# Designing a minibinder against the growth inhibitor PemK

The target is the growth inhibitor PemK from Bacillales.

Target sequence: MENNKVNMRKTPTESEYQLWVQKMTKYAKKEKSMMEFPKRGDIWTLDFGQGVGSEMRGTRPVVVLSSSLTNEKTNTLLVLPITKHSGTEESERNTDFIFHLPLTPDLLKWGGDKVEGVVKTETIYTKSRGRIGKRIGRLNDEGINKVSELVSRVLHVREPISPDDDMKKMVEKAERRREAKQTRLPYKKNEL

Starting binder sequence: SDLEEEFEKFYKKFMKRFSKYMTKKQKKEMRKALKEIFKLFVIDSGSGDEEEGIEEFKRVLERLMKEFEEFLKEINRRRRRR

Computed backbone of the complex, before any changes:
């Protein structure tokens, strides 16, 4: 009864083996889904749910802003929504426009055929990791840096001395661009 | 080519420990199953981050090897009972 190890030298039956292979495959897929967590700079679909009033709703693309370590440990994500390029500039003429980063192909490591629009860097959501769908793209290093820069300006996290001065400069720069675009006089092409 | 070499290193590690506990057919099936899992972590990620996928596969494989050893021990226990 206590001679327990001799049978380690025998092979499993086919039915025993197939059961273990099924279990192994199921385990590996589960581990992949748990290890496939969103990383900073990833672009994923995210289900915002139903929402109330003007809240974001439905399934939308997002940029993952929070660090990969934080995402792994907390079951929550900080994300920035990607919204379609509207083309209606009058409806978006407030200061929030200066924080919308167009997703041009040169900012993407991959996924440029699936993802288009602007990243709303002023609109930060905290959402459960359980709302995540599919990874559909990723920013390259330059794209991550540009998003990070805009978020830092929105939040004043890099500005120990005079956070309001940087915001004023960005607004003034954006206002000068708008005025240059809106001139009805013969437009000089070298103004921007 | 480089990914095939990486997979072969892991497969050899598995077989060094367990080859004598599998039939020829079972070894062939195990190779296929492990390659599908390797593909899942390294190739099908869509990210192009092969080194991260390889590290994740390595951790999963170590766990799978422990699970397979426990499976073999459990089969031995069942055969002694019946």

All structures and binding effects here are computed predictions, not laboratory measurements.

## Round 1: E67D/F68W

How does the starting binder respond to E67D/F68W in helix 3?

Prediction: The calculation disfavors the pair. Binder Phe68 rests against target Tyr17 and Trp20, while Glu67 only grazes that tryptophan. The variant cannot be placed reliably. A larger ring may crowd this aromatic patch, though the shorter acid could also matter.

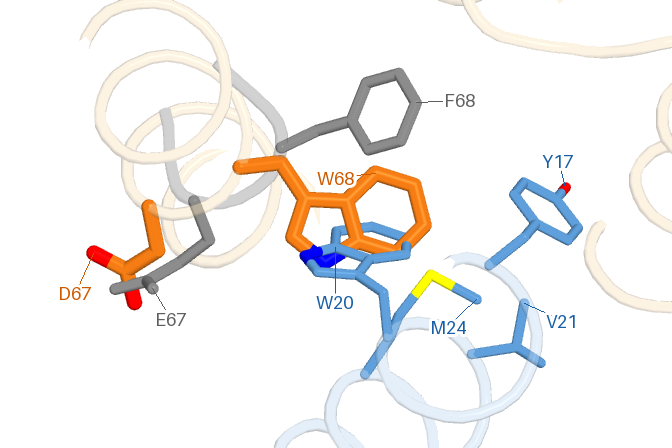
F68W and E67D near target Tyr17 and Trp20, with old side chains gray, new ones orange and target residues blue. These views use one predicted model apiece and draw its polar contacts as dashes; the text follows the consensus of the predictions, so the two can differ.

## Round 2: E29R/L64M

What happens with E29R in helix 2 and L64M in helix 3?

Prediction: This is a poorer predicted binder. Binder Glu29 lies against target Tyr17 and hydrogen-bonds to Gln18, but sits near the similarly charged Glu14. Binder Leu64 meets target Met24 and Tyr27. Arginine might seem a natural partner for Glu14, yet no dependable complex emerges.

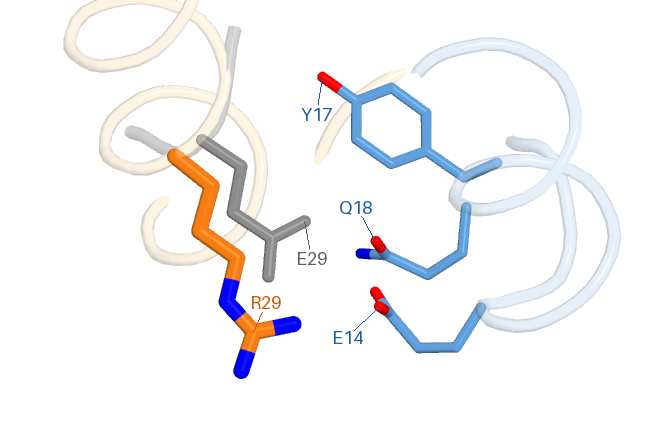
E29R beside target Glu14, Tyr17 and Gln18.

## Round 3: E29K/L34A

How do E29K and L34A, both in helix 2, fare?

Prediction: They are disfavored by the calculation, and the binding mode becomes uncertain. Lysine again reverses the charge near target Glu14, while alanine trims a leucine that only brushes target Met24. A long cation may fit poorly at binder position 29, though neither attempt isolates it.

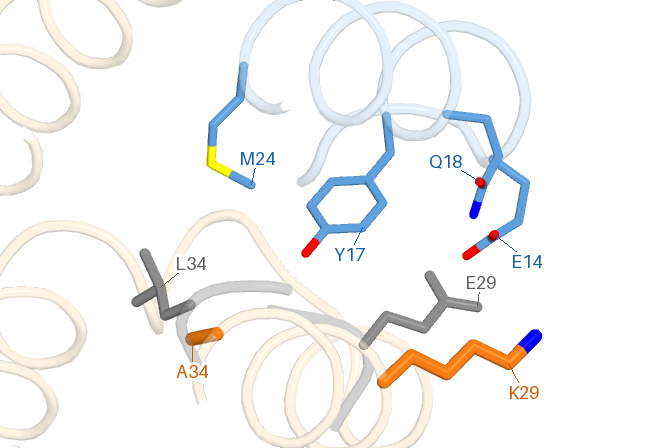
E29K and L34A with target Glu14, Tyr17, Gln18 and Met24.

## Round 4: I37F/K73V/I75S

What follows from I37F in helix 2 with K73V/I75S in helix 3?

Prediction: The result is a poorer predicted binder. In the incumbent, Ile37 sits against target Met24 and Ala28, Ile75 covers target Pro12 and Glu16, and Lys73 skims target Met8. The variant has no trustworthy placement. A bulky ring at 37 or lost hydrophobic surface at 75 could be responsible.

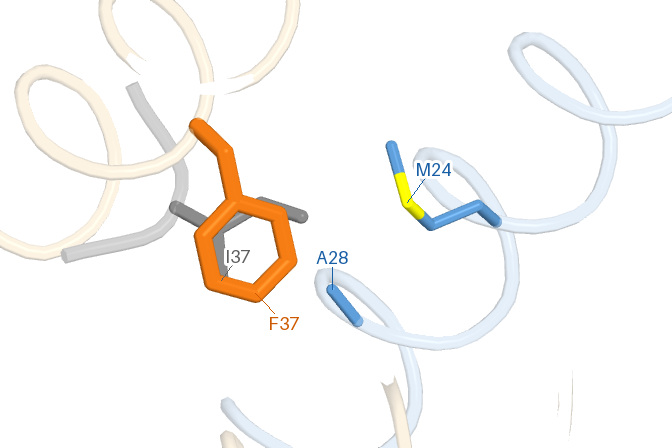
I37F beside target Met24 and Ala28.

## Round 5: E29T/V60M

How does E29T in helix 2 fare alongside V60M in helix 3?

Prediction: The pair is favored by the calculation and becomes the incumbent. Binder Thr29 keeps the contact with target Tyr17, giving up both the Gln18 hydrogen bond and the like-charge pairing with Glu14. Binder position 60 trades target Glu31 for Ala28.

The whole binder shifts: its Met22 reaches target Tyr17, its Glu36 and Glu56 form salt bridges with target Lys29 and Lys32 respectively, and its Leu64 leaves target Tyr27. A compact, neutral residue plausibly suits position 29, but the credit cannot be divided.

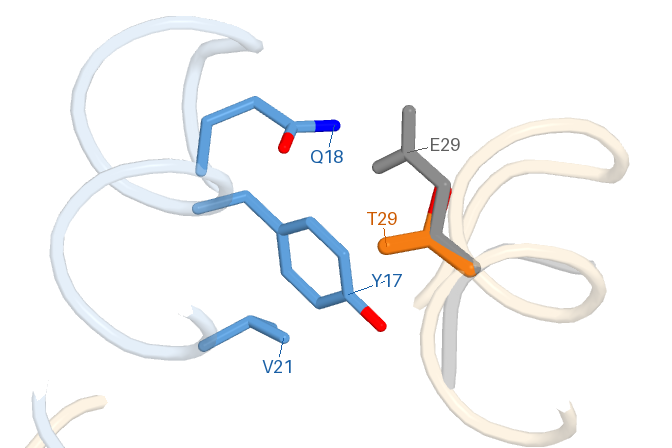
E29T near target Tyr17, Gln18 and Val21.

## Round 6: K27M/E67F

What does K27M in helix 2 do together with E67F in helix 3?

Prediction: The calculation strongly disfavors them and finds no convincing arrangement. The incumbent's Lys27 hardly reaches target Tyr17, but its Glu67 now forms a salt bridge with target Arg131. Phenylalanine cannot supply that charge, making it the likelier cause.

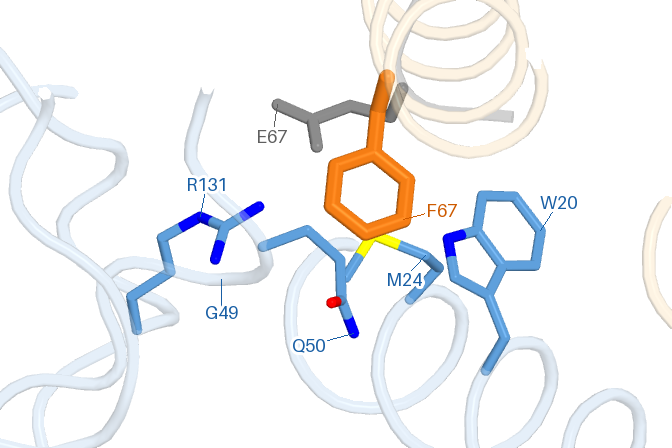
E67F near target Trp20, Met24 and Arg131.

## Round 7: M30Y/L40E/R79Q

How does M30Y/L40E in helix 2 combine with R79Q in helix 3?

Prediction: This is a much poorer predicted binder, with no reliable placement. Binder Met30 nestles against target Tyr17 and Trp20, where a rigid ring may not fit. Binder Leu40 lies along target Lys29 and Lys32, whose hydrocarbon stems may prefer leucine to an acid. Binder Arg79 pairs with target Glu16 despite nearby Lys10. Any of the mutations could contribute.

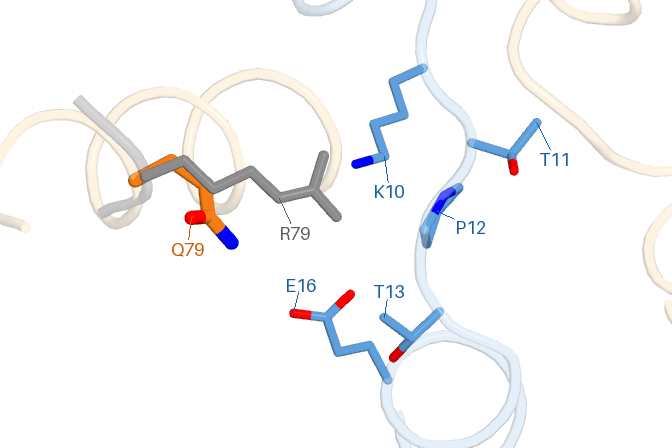
R79Q near target Lys10, Pro12 and Glu16.

## Round 8: M22E/E56L/F71W

What comes of M22E in a loop plus E56L/F71W in helix 3?

Prediction: The set is heavily disfavored by the calculation, leaving the complex ill defined. The mutations put charge where binder Met22 touches target Tyr17, remove the acid paired with target Lys32, and enlarge a ring lodged against target Pro12, Glu16 and Trp20. Each is a plausible cost.

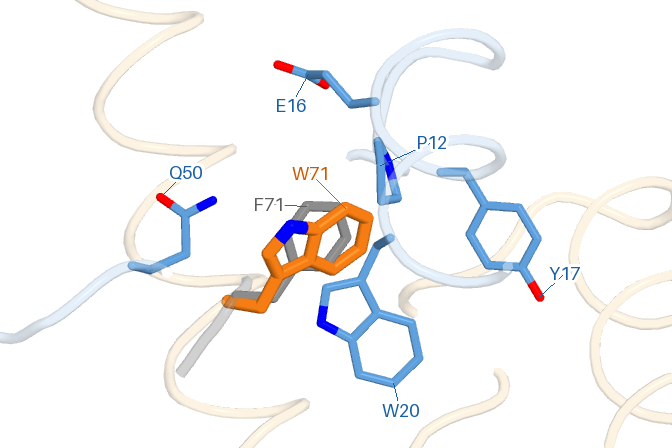
F71W among target Pro12, Glu16, Tyr17 and Trp20.

## Round 9: M22F/T29R

How does the binder take M22F in the loop and T29R in helix 2?

Prediction: It becomes a far poorer predicted binder, without a settled position on the target. Both original residues lean on target Tyr17, and both replacements are bulkier, suggesting limited room. Every cation tried at binder position 29 has now accompanied a loss, always alongside another mutation.

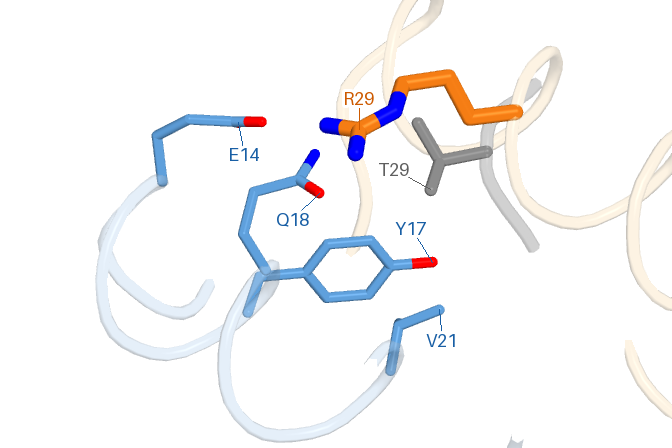
T29R beside target Glu14, Tyr17 and Gln18.

## Round 10: E67I/R79K

What is the effect of E67I/R79K in helix 3?

Prediction: The calculation disfavors it by a wide margin and yields no credible complex. Lysine retains the positive charge near target Glu16 and Lys10, whereas isoleucine removes the partner of target Arg131. Together with round 6, this points toward keeping binder Glu67.

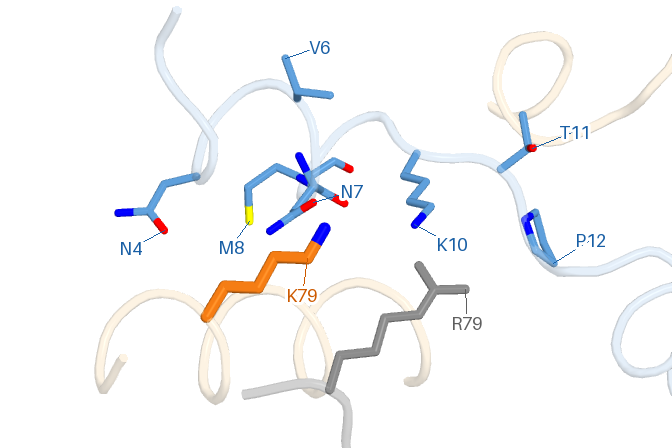
R79K near target Met8, Lys10 and Pro12.

## Round 11: E36D/R79H/R82Q

How do E36D in helix 2, R79H in helix 3 and the terminal R82Q fare?

Prediction: They make a better predicted binder, and all are carried forward. Binder Asp36 loses the salt bridge to target Lys29. Binder His79 leaves target Glu16 and Lys10 to lie against Arg9, with a backbone hydrogen bond. Binder Gln82 grazes Arg9, where its predecessor had no lasting contact. Less positive charge near this basic target loop may help, although Gln79 appeared in a losing combination.

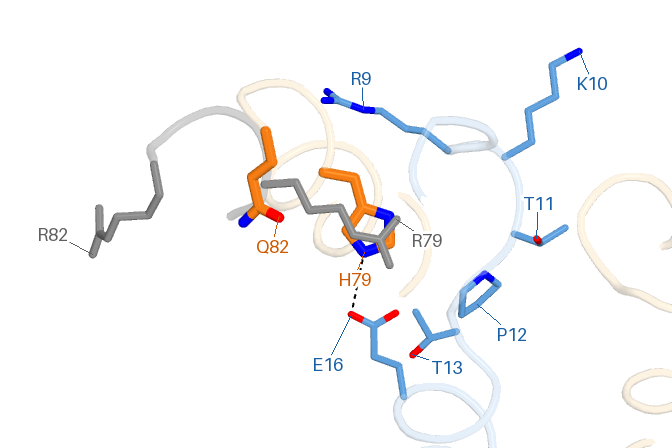
R79H and R82Q near target Arg9, Lys10 and Glu16.

## Round 12: L64E/I75V

What happens when helix 3 takes L64E/I75V?

Prediction: The pair is strongly favored by the calculation and becomes the incumbent. Binder Glu64 still touches target Met24, and the smaller Val75 keeps target Pro12 while releasing Glu16. Elsewhere, binder Leu34 settles against target Met24, binder Glu67 adds a salt bridge to target Lys127, and binder Met60 leaves target Ala28. The helices may seat better, with added negative charge suiting the target's basic patch, but neither mutation is tested alone.

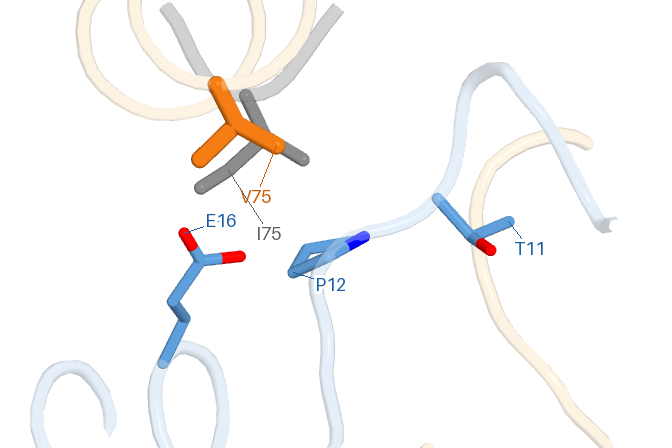
I75V beside target Thr11, Pro12 and Glu16.

## Round 13: Q26E/R78H

How does Q26E in helix 2 fare with R78H in helix 3?

Prediction: This is a much poorer predicted binder. Binder Glu26 keeps its contacts with target Tyr17 but loses glutamine's hydrogen bond to the Pro12 backbone and brings negative charge near Glu14. Binder His78 drops arginine's salt bridge to target Glu16, and binder Phe71 leaves target Trp20. These losses apparently outweigh the gains, including a salt bridge from binder Glu64 to target Arg131.

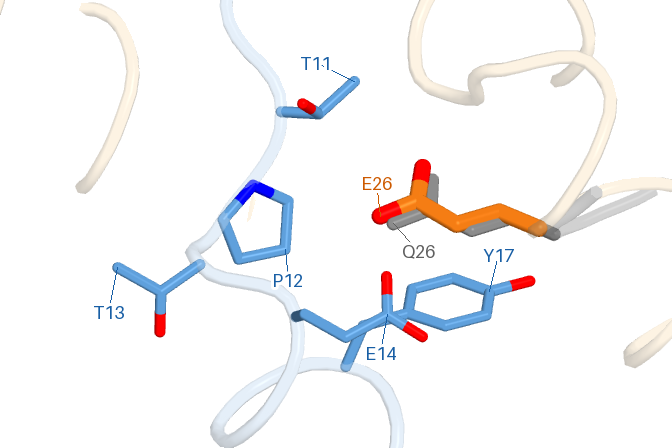
Q26E near target Pro12, Glu14 and Tyr17.

## Round 14: F68Y/F71R

What does F68Y/F71R in helix 3 do?

Prediction: The calculation strongly disfavors it, and the binder's position becomes uncertain. Binder Phe68 meets target Tyr17 and Trp20, while binder Phe71 spans target Pro12, Glu16, Trp20 and Gln50. Adding a hydroxyl and a charge probably disturbs this largely nonpolar core. Given the earlier tryptophan variants, both size and polarity may matter.

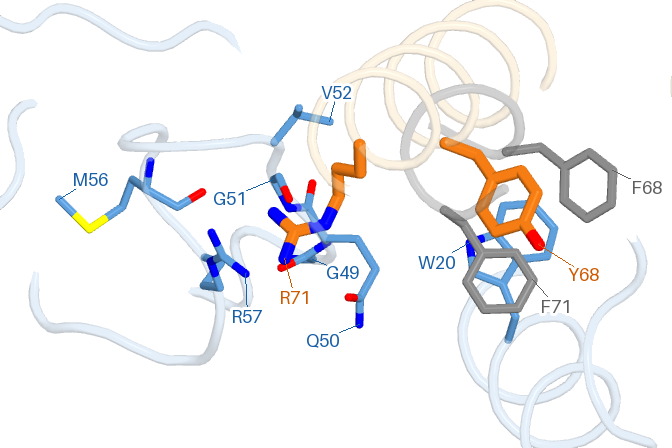
F71R and F68Y near target Trp20, Gln50 and Val52.

## Round 15: M30N/R77F

What results from M30N in helix 2 and R77F in helix 3?

Prediction: The variant is a far poorer predicted binder and cannot be positioned with confidence. Phenylalanine removes a positive charge near target Arg57, which might be expected to help. Asparagine, however, is short and polar, and probably cannot replace methionine against target Tyr17 and Trp20.

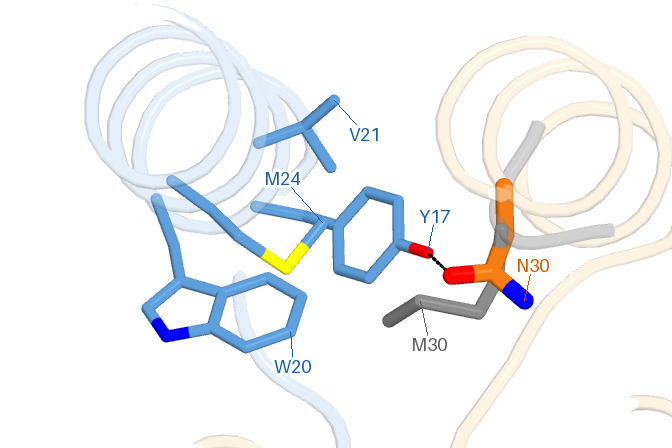
M30N beside target Tyr17, Trp20 and Met24.

## Round 16: E70D/H79L

How does E70D/H79L in helix 3 compare with the incumbent?

Prediction: The calculation rates them about equally, and the incumbent stays. Binder Asp70 gains contact with target Val52 but remains near the like-charged Glu55. Binder His79, by now hydrogen-bonded to target Glu16, gives way to a leucine that just brushes Lys10. Either the effects cancel or both are small.

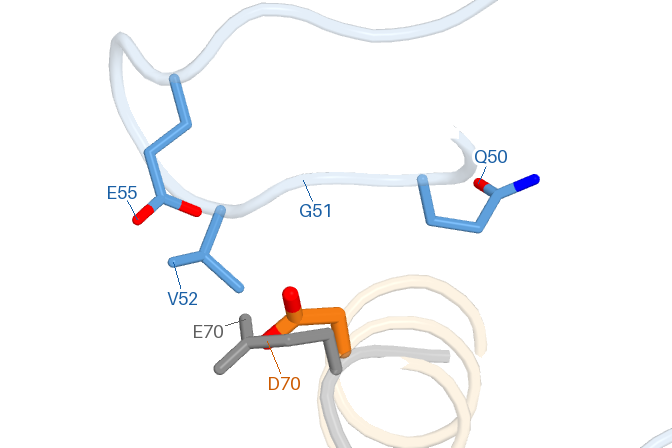
E70D near target Gln50, Val52 and Glu55.

## Round 17: Q26M/E64M

What follows from Q26M in helix 2 with E64M in helix 3?

Prediction: The pair is sharply disfavored by the calculation. Binder Met26 lies against target Thr11, Pro12 and Tyr17 but cannot reproduce glutamine's hydrogen bond to the Pro12 backbone. Binder Met64 moves from target Met24 to Trp20.

Although binder Thr29 gains a hydrogen bond to target Gln18 and binder Phe71 reaches target Tyr17, helix 2 loosens: its Met30 leaves target Trp20, and its Leu34 and Ile37 leave target Met24. As in round 13, the missing glutamine is a suspect, though Met64 also featured in round 2.

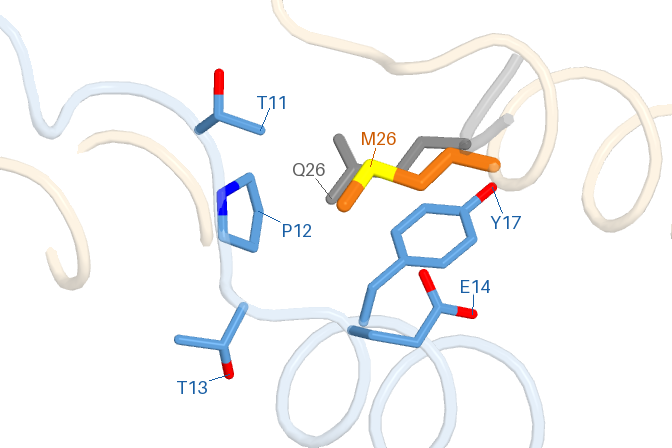
Q26M near target Thr11, Pro12 and Tyr17.

## Round 18: I37Y/L40V

How does helix 2 respond to I37Y/L40V?

Prediction: The outcome is a much poorer predicted binder, with no dependable binding mode. Tyrosine, like phenylalanine earlier, may be too bulky where binder Ile37 meets target Met24 and Ala28. Valine may be too short to follow binder Leu40 along target Lys29 and Lys32.

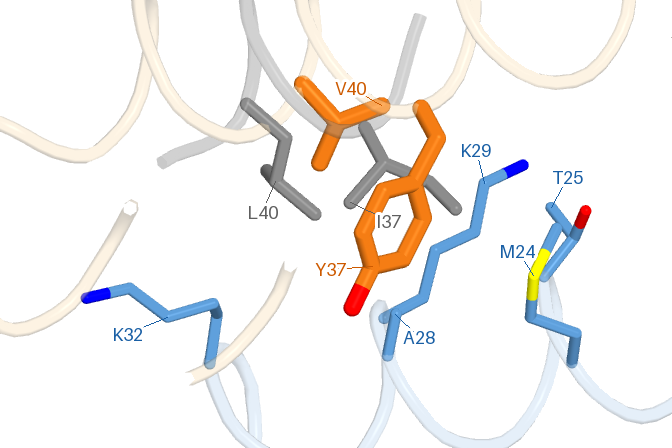
L40V and I37Y near target Met24, Ala28, Lys29 and Lys32.

## The final design

The best design is the incumbent from round 12, carrying E29T/E36D/V60M/L64E/I75V/R79H/R82Q. It is a far better predicted binder than the start, and its interface is modelled with confidence.

Final binder sequence: SDLEEEFEKFYKKFMKRFSKYMTKKQKKTMRKALKDIFKLFVIDSGSGDEEEGIEEFKRMLEREMKEFEEFLKEVNRRHRRQ

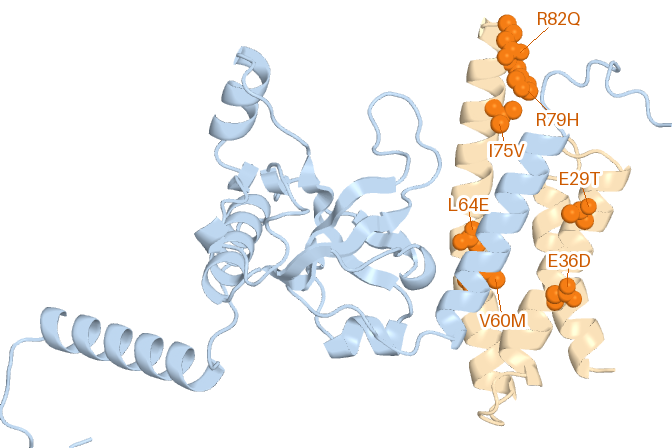
The final complex, with the target pale blue, the binder pale orange and side chains that differ from the start as orange spheres.

## What PemK wants from a binder

Because mutations always came in groups, these preferences are inferences. The predictions favor a closely fitted nonpolar core: binder Met30 and Phe68 on target Tyr17 and Trp20, binder Phe71 on target Trp20 and Pro12, and binder Val75 on Pro12. Further along the target helix, they favor aliphatic side chains, with binder Leu34 and Ile37 at target Met24 and binder Leu40 along target Lys29 and Lys32.

Around that core, they favor the binder's Gln26 as a hydrogen-bond donor to the target Pro12 backbone and a small, neutral residue at binder position 29. Charges should be complementary: binder Glu67 with target Lys127 and Arg131, binder Glu56 with target Lys32, and binder Arg78 with target Glu16. Glutamate is preferred at binder position 64, while position 79 appears to accept histidine or leucine.

The predictions argue against larger rings at binder positions 30, 37, 68 and 71, added polarity at 30, 68 and 71, long cations at 29, and replacing Gln26 or Glu67.